The site on this Streptomyces HNH endonuclease signature motif containing protein poses an awkward chemical problem. It consists largely of loops, where exposed backbone and polar side chains alternate with small hydrophobic patches, so a binder must cover the greasy surface without stranding the polar groups beside it.

The target sequence is: MPLLNRLLARTSKVGLPPADRPDLSLCWLWQGATDRNGYGVFHHRQPGTNFAHRLMYEALVGPIPQGLVIDHLCRVPACCNPDHLEPVTHAENVRRGRGVEVSRRLAAARTHCPNGHLYEDGSFRINERGPKKGRRRCLVCSRALNRKYRAAHQQDGDQ

The starting design, a 72-residue minibinder, is: SYSDAELLAAMLDEMKSILAMPNPFKGRYDHLKKVVEEFLATSKDEAAKAELRAAFADFEKRLAEVIKRLNQ

The predicted pose of the binder on its target:
Amino acid sequence: MPLLNRLLARTSKVGLPPADRPDLSLCWLWQGATDRNGYGVFHHRQPGTNFAHRLMYEALVGPIPQGLVIDHLCRVPACCNPDHLEPVTHAENVRRGRGVEVSRRLAAARTHCPNGHLYEDGSFRINERGPKKGRRRCLVCSRALNRKYRAAHQQDGDQ
Amino acid sequence: SYSDAELLAAMLDEMKSILAMPNPFKGRYDHLKKVVEEFLATSKDEAAKAELRAAFADFEKRLAEVIKRLNQ
């Protein structure tokens, strides 16, 4: 039985959507043995790697240049979907891990809007469209602007 | 962002894929069953749930026939 068919036989294509990457397709979850870090392991007689995701990438996409590691874009170690796998240098893999952690820490540590209002339930919304899509919009700032408009219209209405 | 329709299509394709294998791997069936059960428990799309129930019942019947032949 060809190696690819043996890999596919142990791989479910009904994986969970990647939590932080809604732009990616569904994960392909390895259903065979895993190592203690969650990476799929497949013992075969051919020389080279026993990592299922490397074997799947090589079978479906092509050779991985010597010395490169696979970055799982979905952050799911058991995923074998080649669209979620990118060969990168070790240095780049480390750099990406640091960048993702820094970005997550900055986003999680932001507790206040630029004008100093605390973000809590009911004080912000997520922009759903436009150039600021996905960013928080401070409703405290919006309410303050609306008060200014009402004060201006109240003065006009005295006439 | 995966709609109920897209997830239903993925589950139907997985059923076909499992049945196409000469020797179905139990882990794929177990995972699929778990995903099917979660969809039936949580989805509000009653038409998709009805389609999934019918498809999964037929799939299990066909899989049982495959397993029976493999044990002969």

All structures and binding effects described here are computed predictions, not measurements. At the start, binder Y2 lies against target P17, S25 and L26, while E14 in the binder's first helix and V35 in its second meet target V14. Binder loop residues M21 and F25 cover target A9 and target R10, Q31 and G32, respectively. From the second helix, R28 and H31 hydrogen-bond to the target backbone. Each mutant is built on and compared with the baseline, the best design up to that point.

The model suggests that R to D at position 28 leaves affinity lower than before. Binder R28 packs against target A9, R10 and T11 and hydrogen-bonds to the backbone of L8 and T11, whereas the mutant cannot be placed reliably. Aspartate is short and cannot donate to backbone carbonyls, so it probably replaces neither function.

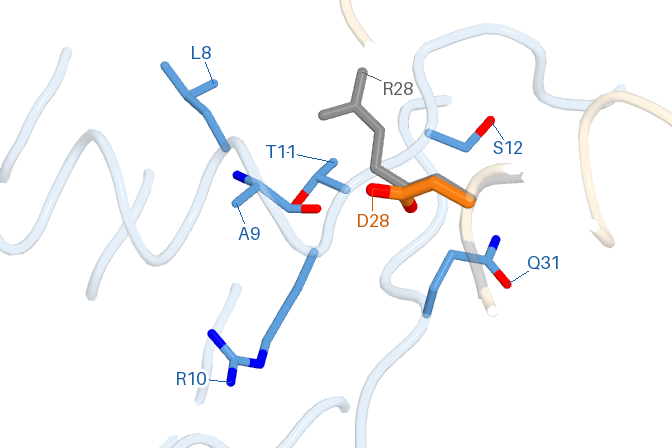
R to D at position 28, overlaid on the earlier pose near target L8 to S12 and Q31, with the old side chain gray, the new one orange and target residues blue. Each close-up shows one of several predicted models, with close polar atoms joined by dashes; the text counts only contacts that most of the models share.

According to the structural model, E to Q at position 38 increases binding. The mutation removes a negative charge from the binder's second helix, but neither side chain keeps a steady contact with the target, so the contacts do not explain the gain. Q38 enters the baseline.

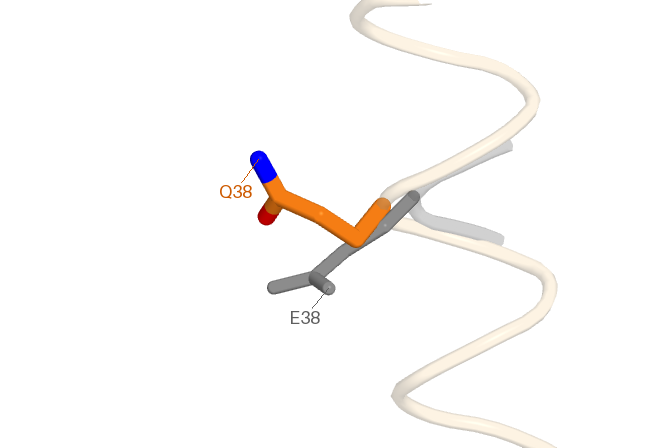
E to Q at position 38, with no target residue close enough to be drawn.

For A to G at position 10 with L to M at position 32, the likely result is a large loss in predicted affinity. Binder A10 only grazes target V14 and L26, and L32 grazes V14, yet the mutant has no dependable bound arrangement. Glycine may loosen the first helix, or methionine may alter packing within the binder; the two effects cannot be separated.

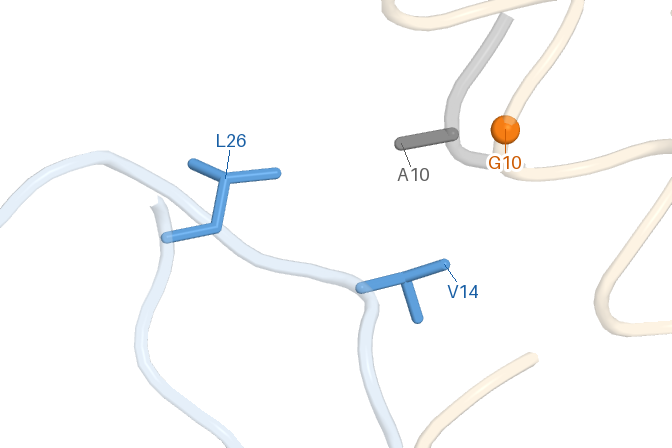
A to G at position 10, with target V14 and L26.

The computed effect of R to K at position 28 on binding is unfavorable. Lysine keeps the charge and the hydrogen bond to the target T11 backbone, and it packs against A9 and T11, but the bond to L8 and the contact with R10 disappear. Binder H31 newly touches target V14. Positive charge alone apparently does not reproduce what arginine's broad guanidinium group provides.

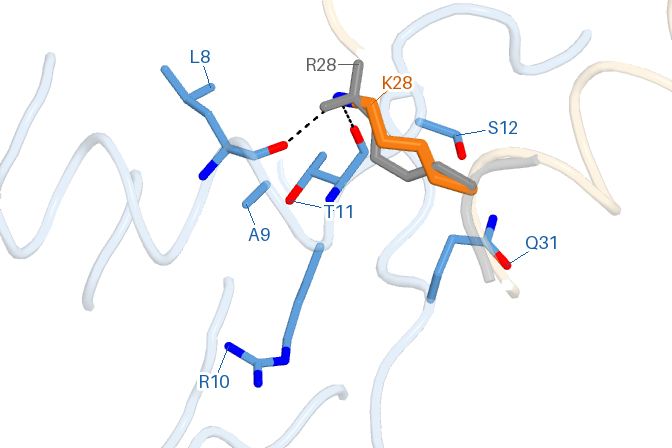
R to K at position 28, with target L8 to S12 and Q31.

With Y in place of R at position 28, the binder is expected to hold the target less avidly. Tyrosine packs along target A9 to S12 and hydrogen-bonds to the backbone of L8, A9 and T11. Binder E14 and H31 also gain hydrogen bonds to target S12, and E14 reaches the K13 backbone. These richer contacts do not account for the loss, although a rigid ring may fit this stretch awkwardly.

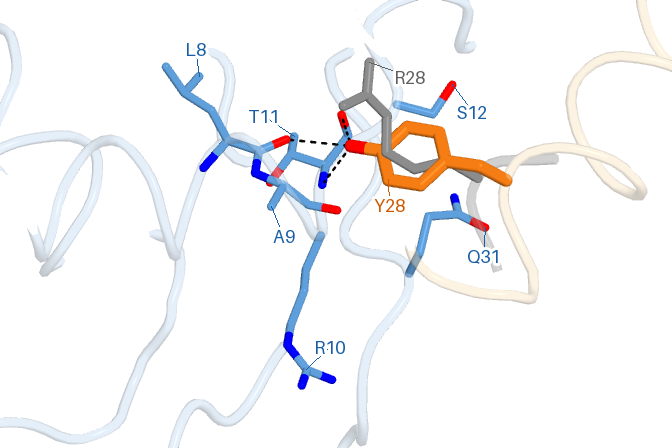
R to Y at position 28, with target L8 to S12 and Q31.

The model suggests that H to L at position 31 lowers affinity. In the baseline, binder H31 rests against target S12 and Q31; leucine instead contacts the hydrophobic V14 and L29. The position borders both kinds of surface, and a purely aliphatic side chain may serve the polar side poorly.

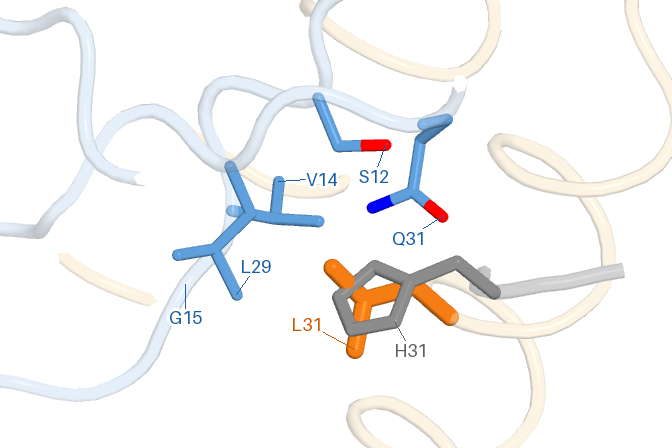
H to L at position 31, with target S12, V14, G15, L29 and Q31.

According to the structural model, Y to L at position 2 together with R to W at position 28 sharply decreases binding. The pair removes the ring lying against target P17, S25 and L26 and puts a bulky indole where arginine meets the L8 and T11 backbone. No credible complex emerges, and either mutation could be responsible.

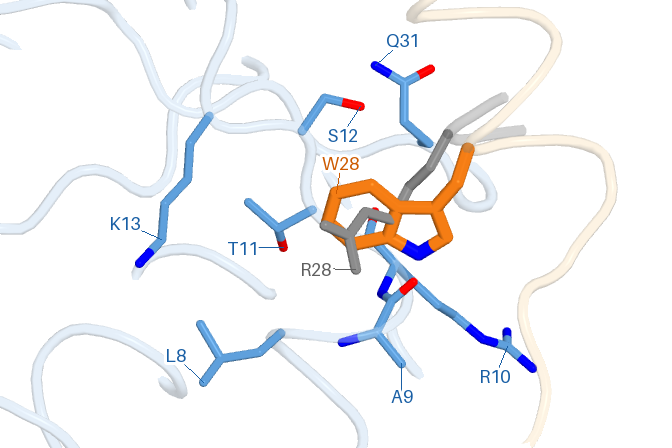
R to W at position 28, overlaid on the earlier pose near target L8 to K13 and Q31.

For Y to I at position 2 with R to Y at position 28, the prediction reads as a loss in affinity. Binder I2 retains target L26 but gives up P17 and S25, while Y28 again lines A9 to S12, bonding to the A9 and T11 backbone. Binder L7 gains contact with target L16, and E14 bonds to S12. Because Y28 alone is already unfavorable, the cost of isoleucine is uncertain.

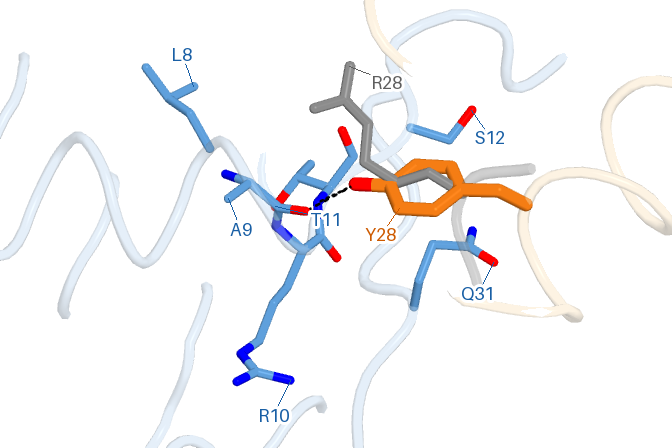
R to Y at position 28, with target L8 to S12 and Q31.

The computed effect of M to V at position 11 combined with R to M at position 28 is strongly favorable for binding. Binder V11 packs against target V14, which M11 only brushes. M28 gives up arginine's backbone hydrogen bonds but lies along target A9 to S12 and reaches Q31. Binder E14 now bonds to target S12 and the K13 backbone, and H31 to S12. A flexible, uncharged side chain may let the surfaces settle together, but the same bonds also form with Y28, so they cannot be the whole explanation. Neither mutation is isolated here, and both join Q38 in the baseline.

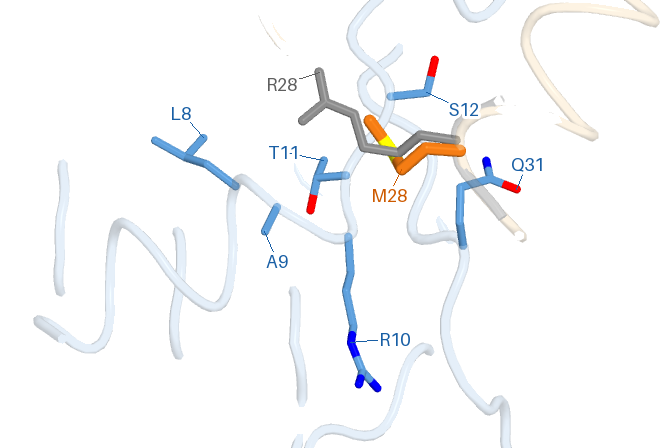
R to M at position 28, with target L8 to S12 and Q31.

With S to A at position 1 and E to N at position 14, the binder is expected to bind far less avidly, and no reliable pose is found. Binder S1 bonds to target P22 through its backbone, which alanine could also do. Binder E14 packs against target S12 and V14 and bonds to S12 and the K13 backbone. The shorter, neutral asparagine is thus the likelier cause, although it is not tested alone.

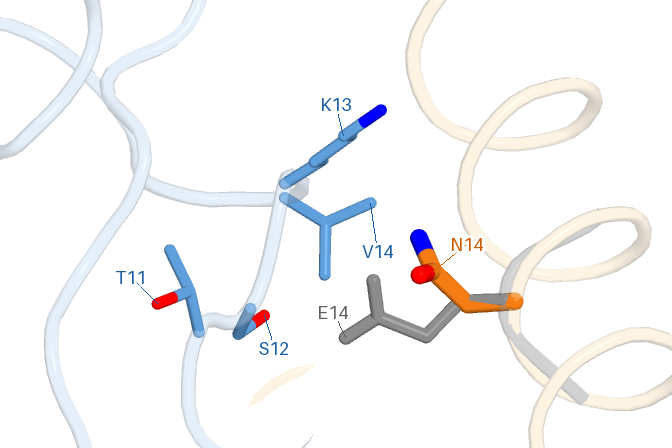
E to N at position 14, overlaid on the earlier pose near target T11 to V14.

The model suggests that L to E at position 32 leaves affinity much lower than before. The slight contact between binder L32 and target V14 vanishes, and new backbone bonds from binder S1 to target D23 and L24 do not compensate. So small a contact hardly explains the loss; leucine may instead support the packing of the binder's own helices, which a charge would disrupt.

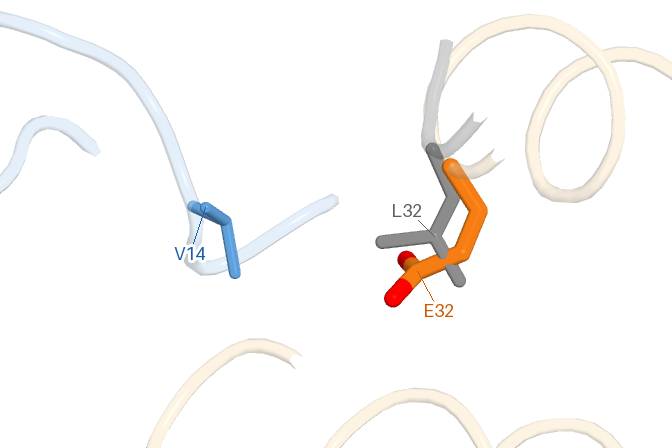
L to E at position 32, with target V14.

According to the structural model, S to I at position 1 leaves binding essentially unaffected. The backbone hydrogen bond to target P22 gives way to a glancing contact, which suggests that this terminal interaction contributes little. The baseline keeps S1.

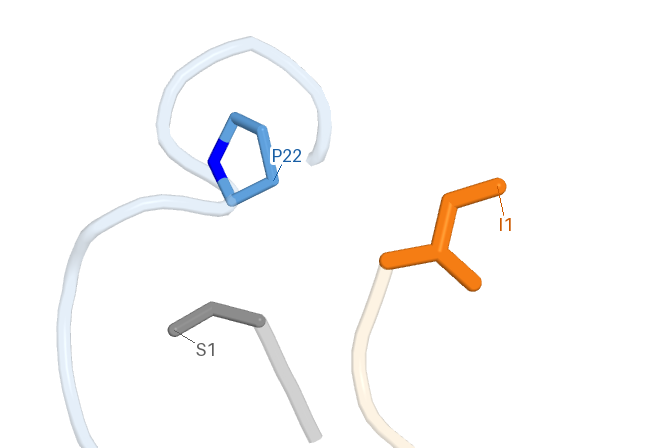
S to I at position 1 near target P22, with the old binder laid onto the new pose.

For E to Q at position 14 with V to Y at position 35, the model points to a large loss in affinity. The pair neutralizes the carboxylate facing target S12 and K13 and adds a large ring where binder V35 just reaches target V14. The mutant has no well-defined placement, and this comparison cannot apportion the loss.

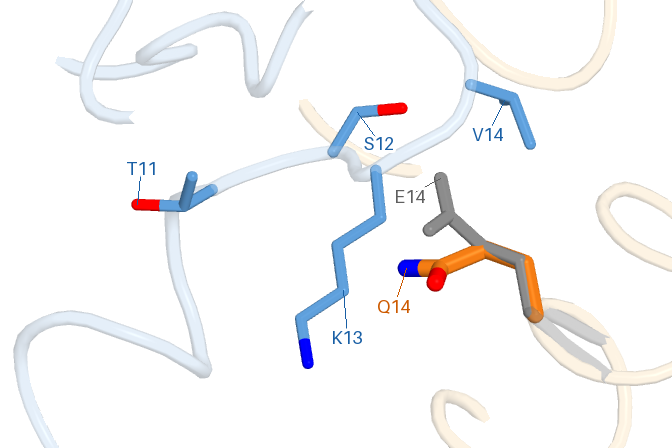
E to Q at position 14, overlaid on the earlier pose near target T11 to V14.

The computed effect of V to M at position 11 with H to Y at position 31 is close to null. Binder M11 again only brushes target V14. Y31 loses histidine's hydrogen bonds to target S12 and the V14 backbone, but keeps S12 and Q31 covered and extends over V14, G15 and L29. Broader packing may replace those bonds. The result also hints that M28 matters more than V11, although the two present mutations could be offsetting each other. The baseline is unchanged.

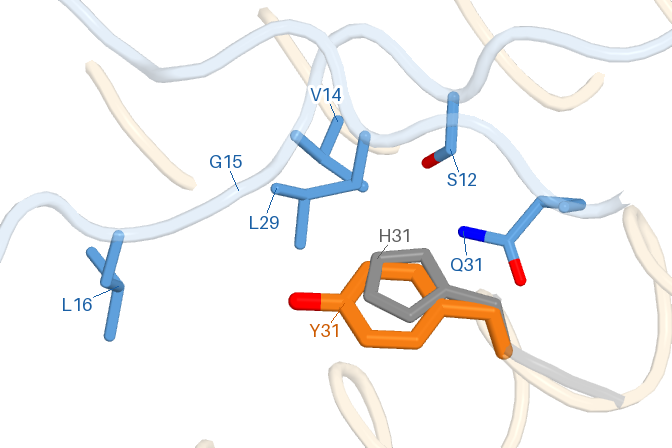
H to Y at position 31, with target S12, V14 to L16, L29 and Q31.

With F to I at position 25, the binder is expected to bind much as before. Isoleucine loses the contact with target G32 but still packs against R10 and Q31, presumably on the nonpolar portions of their side chains. An aromatic ring appears dispensable, though the baseline retains F25.

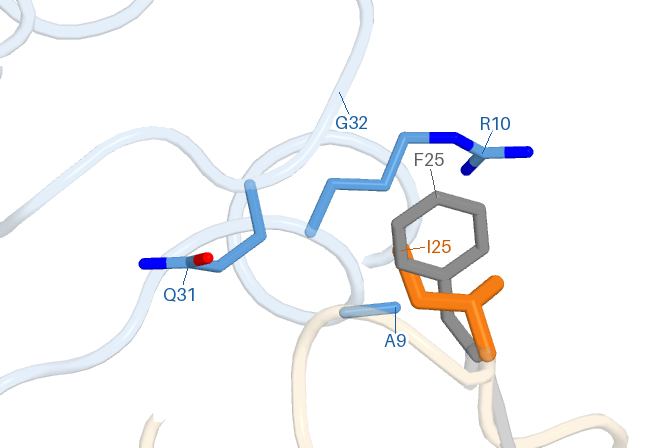
F to I at position 25, with target A9, R10, Q31 and G32.

The model suggests that F to T at position 25 greatly lowers affinity. Threonine makes no lasting contact with target R10, Q31 or G32, although binder S1 gains backbone bonds to target D23 and L24. Since threonine is branched like isoleucine but smaller and polar, the position probably requires hydrophobic bulk.

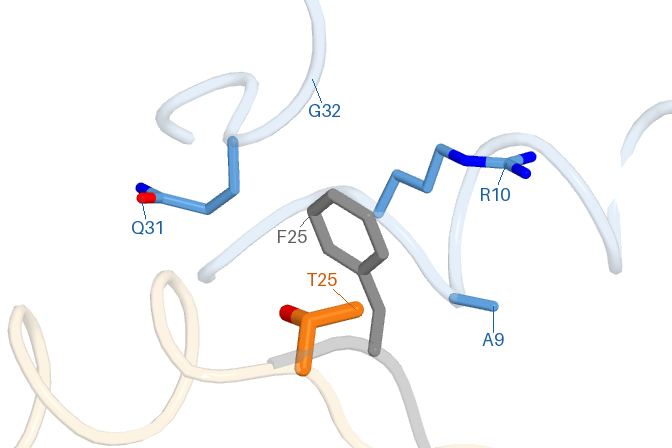
F to T at position 25, with target A9, R10, Q31 and G32.

According to the structural model, E to Q at position 14 on its own sharply decreases binding. Binder Q14 keeps the bond to the target K13 backbone but loses the bond to S12 and the packing against S12 and V14. Binder H31 also loses its bond to the V14 backbone, packing instead against V14 and L29. Glutamine matches glutamate in length, so the charged carboxylate appears to organize this region, consistent with both earlier mutants at this position.

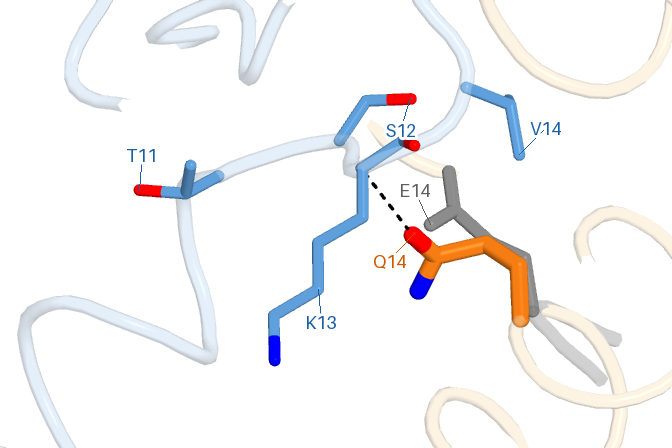
E to Q at position 14, with target T11 to V14.

The best design overall carries M to V at position 11, R to M at position 28 and E to Q at position 38. It is predicted to bind far better than the starting design, with a confidently modelled interface.

Its sequence is: SYSDAELLAAVLDEMKSILAMPNPFKGMYDHLKKVVEQFLATSKDEAAKAELRAAFADFEKRLAEVIKRLNQ

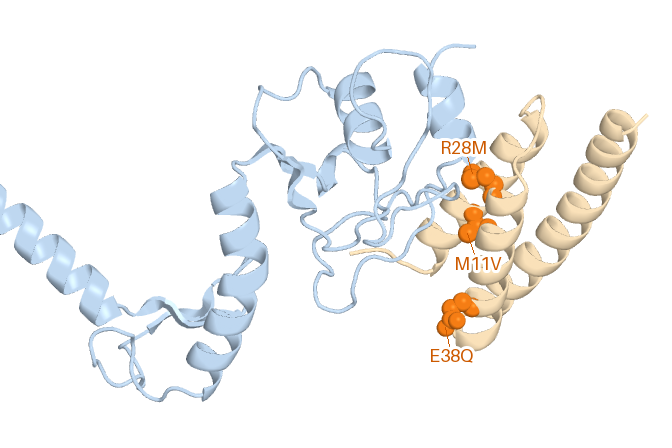
The final complex, with the target pale blue, the binder pale orange and side chains that differ from the start as orange spheres.

For this target, the predictions favor a binder that pairs a focused polar contact with close hydrophobic packing. Binder position 14 needs glutamate, facing target S12 and the K13 backbone. Position 28 does best with flexible, uncharged methionine along target A9 to S12, tested alongside valine at position 11 against target V14. Position 25 needs a sizeable hydrophobe, phenylalanine or isoleucine, against target R10 and Q31. Position 31 suits a ring with a polar group, histidine or possibly tyrosine, beside target S12 and Q31. Binder Y2 on target P17 and L26, and M21 on target A9, complete the interface, though neither is tested alone. Glutamine is preferred to glutamate at binder position 38, and position 1 appears tolerant.

Among binder mutations, the predictions argue against amides at position 14, a small polar residue at 25, aspartate, lysine or large aromatics at 28, leucine at 31 and a negative charge at 32. Additional hydrogen bonds are not in themselves a sign of better predicted binding.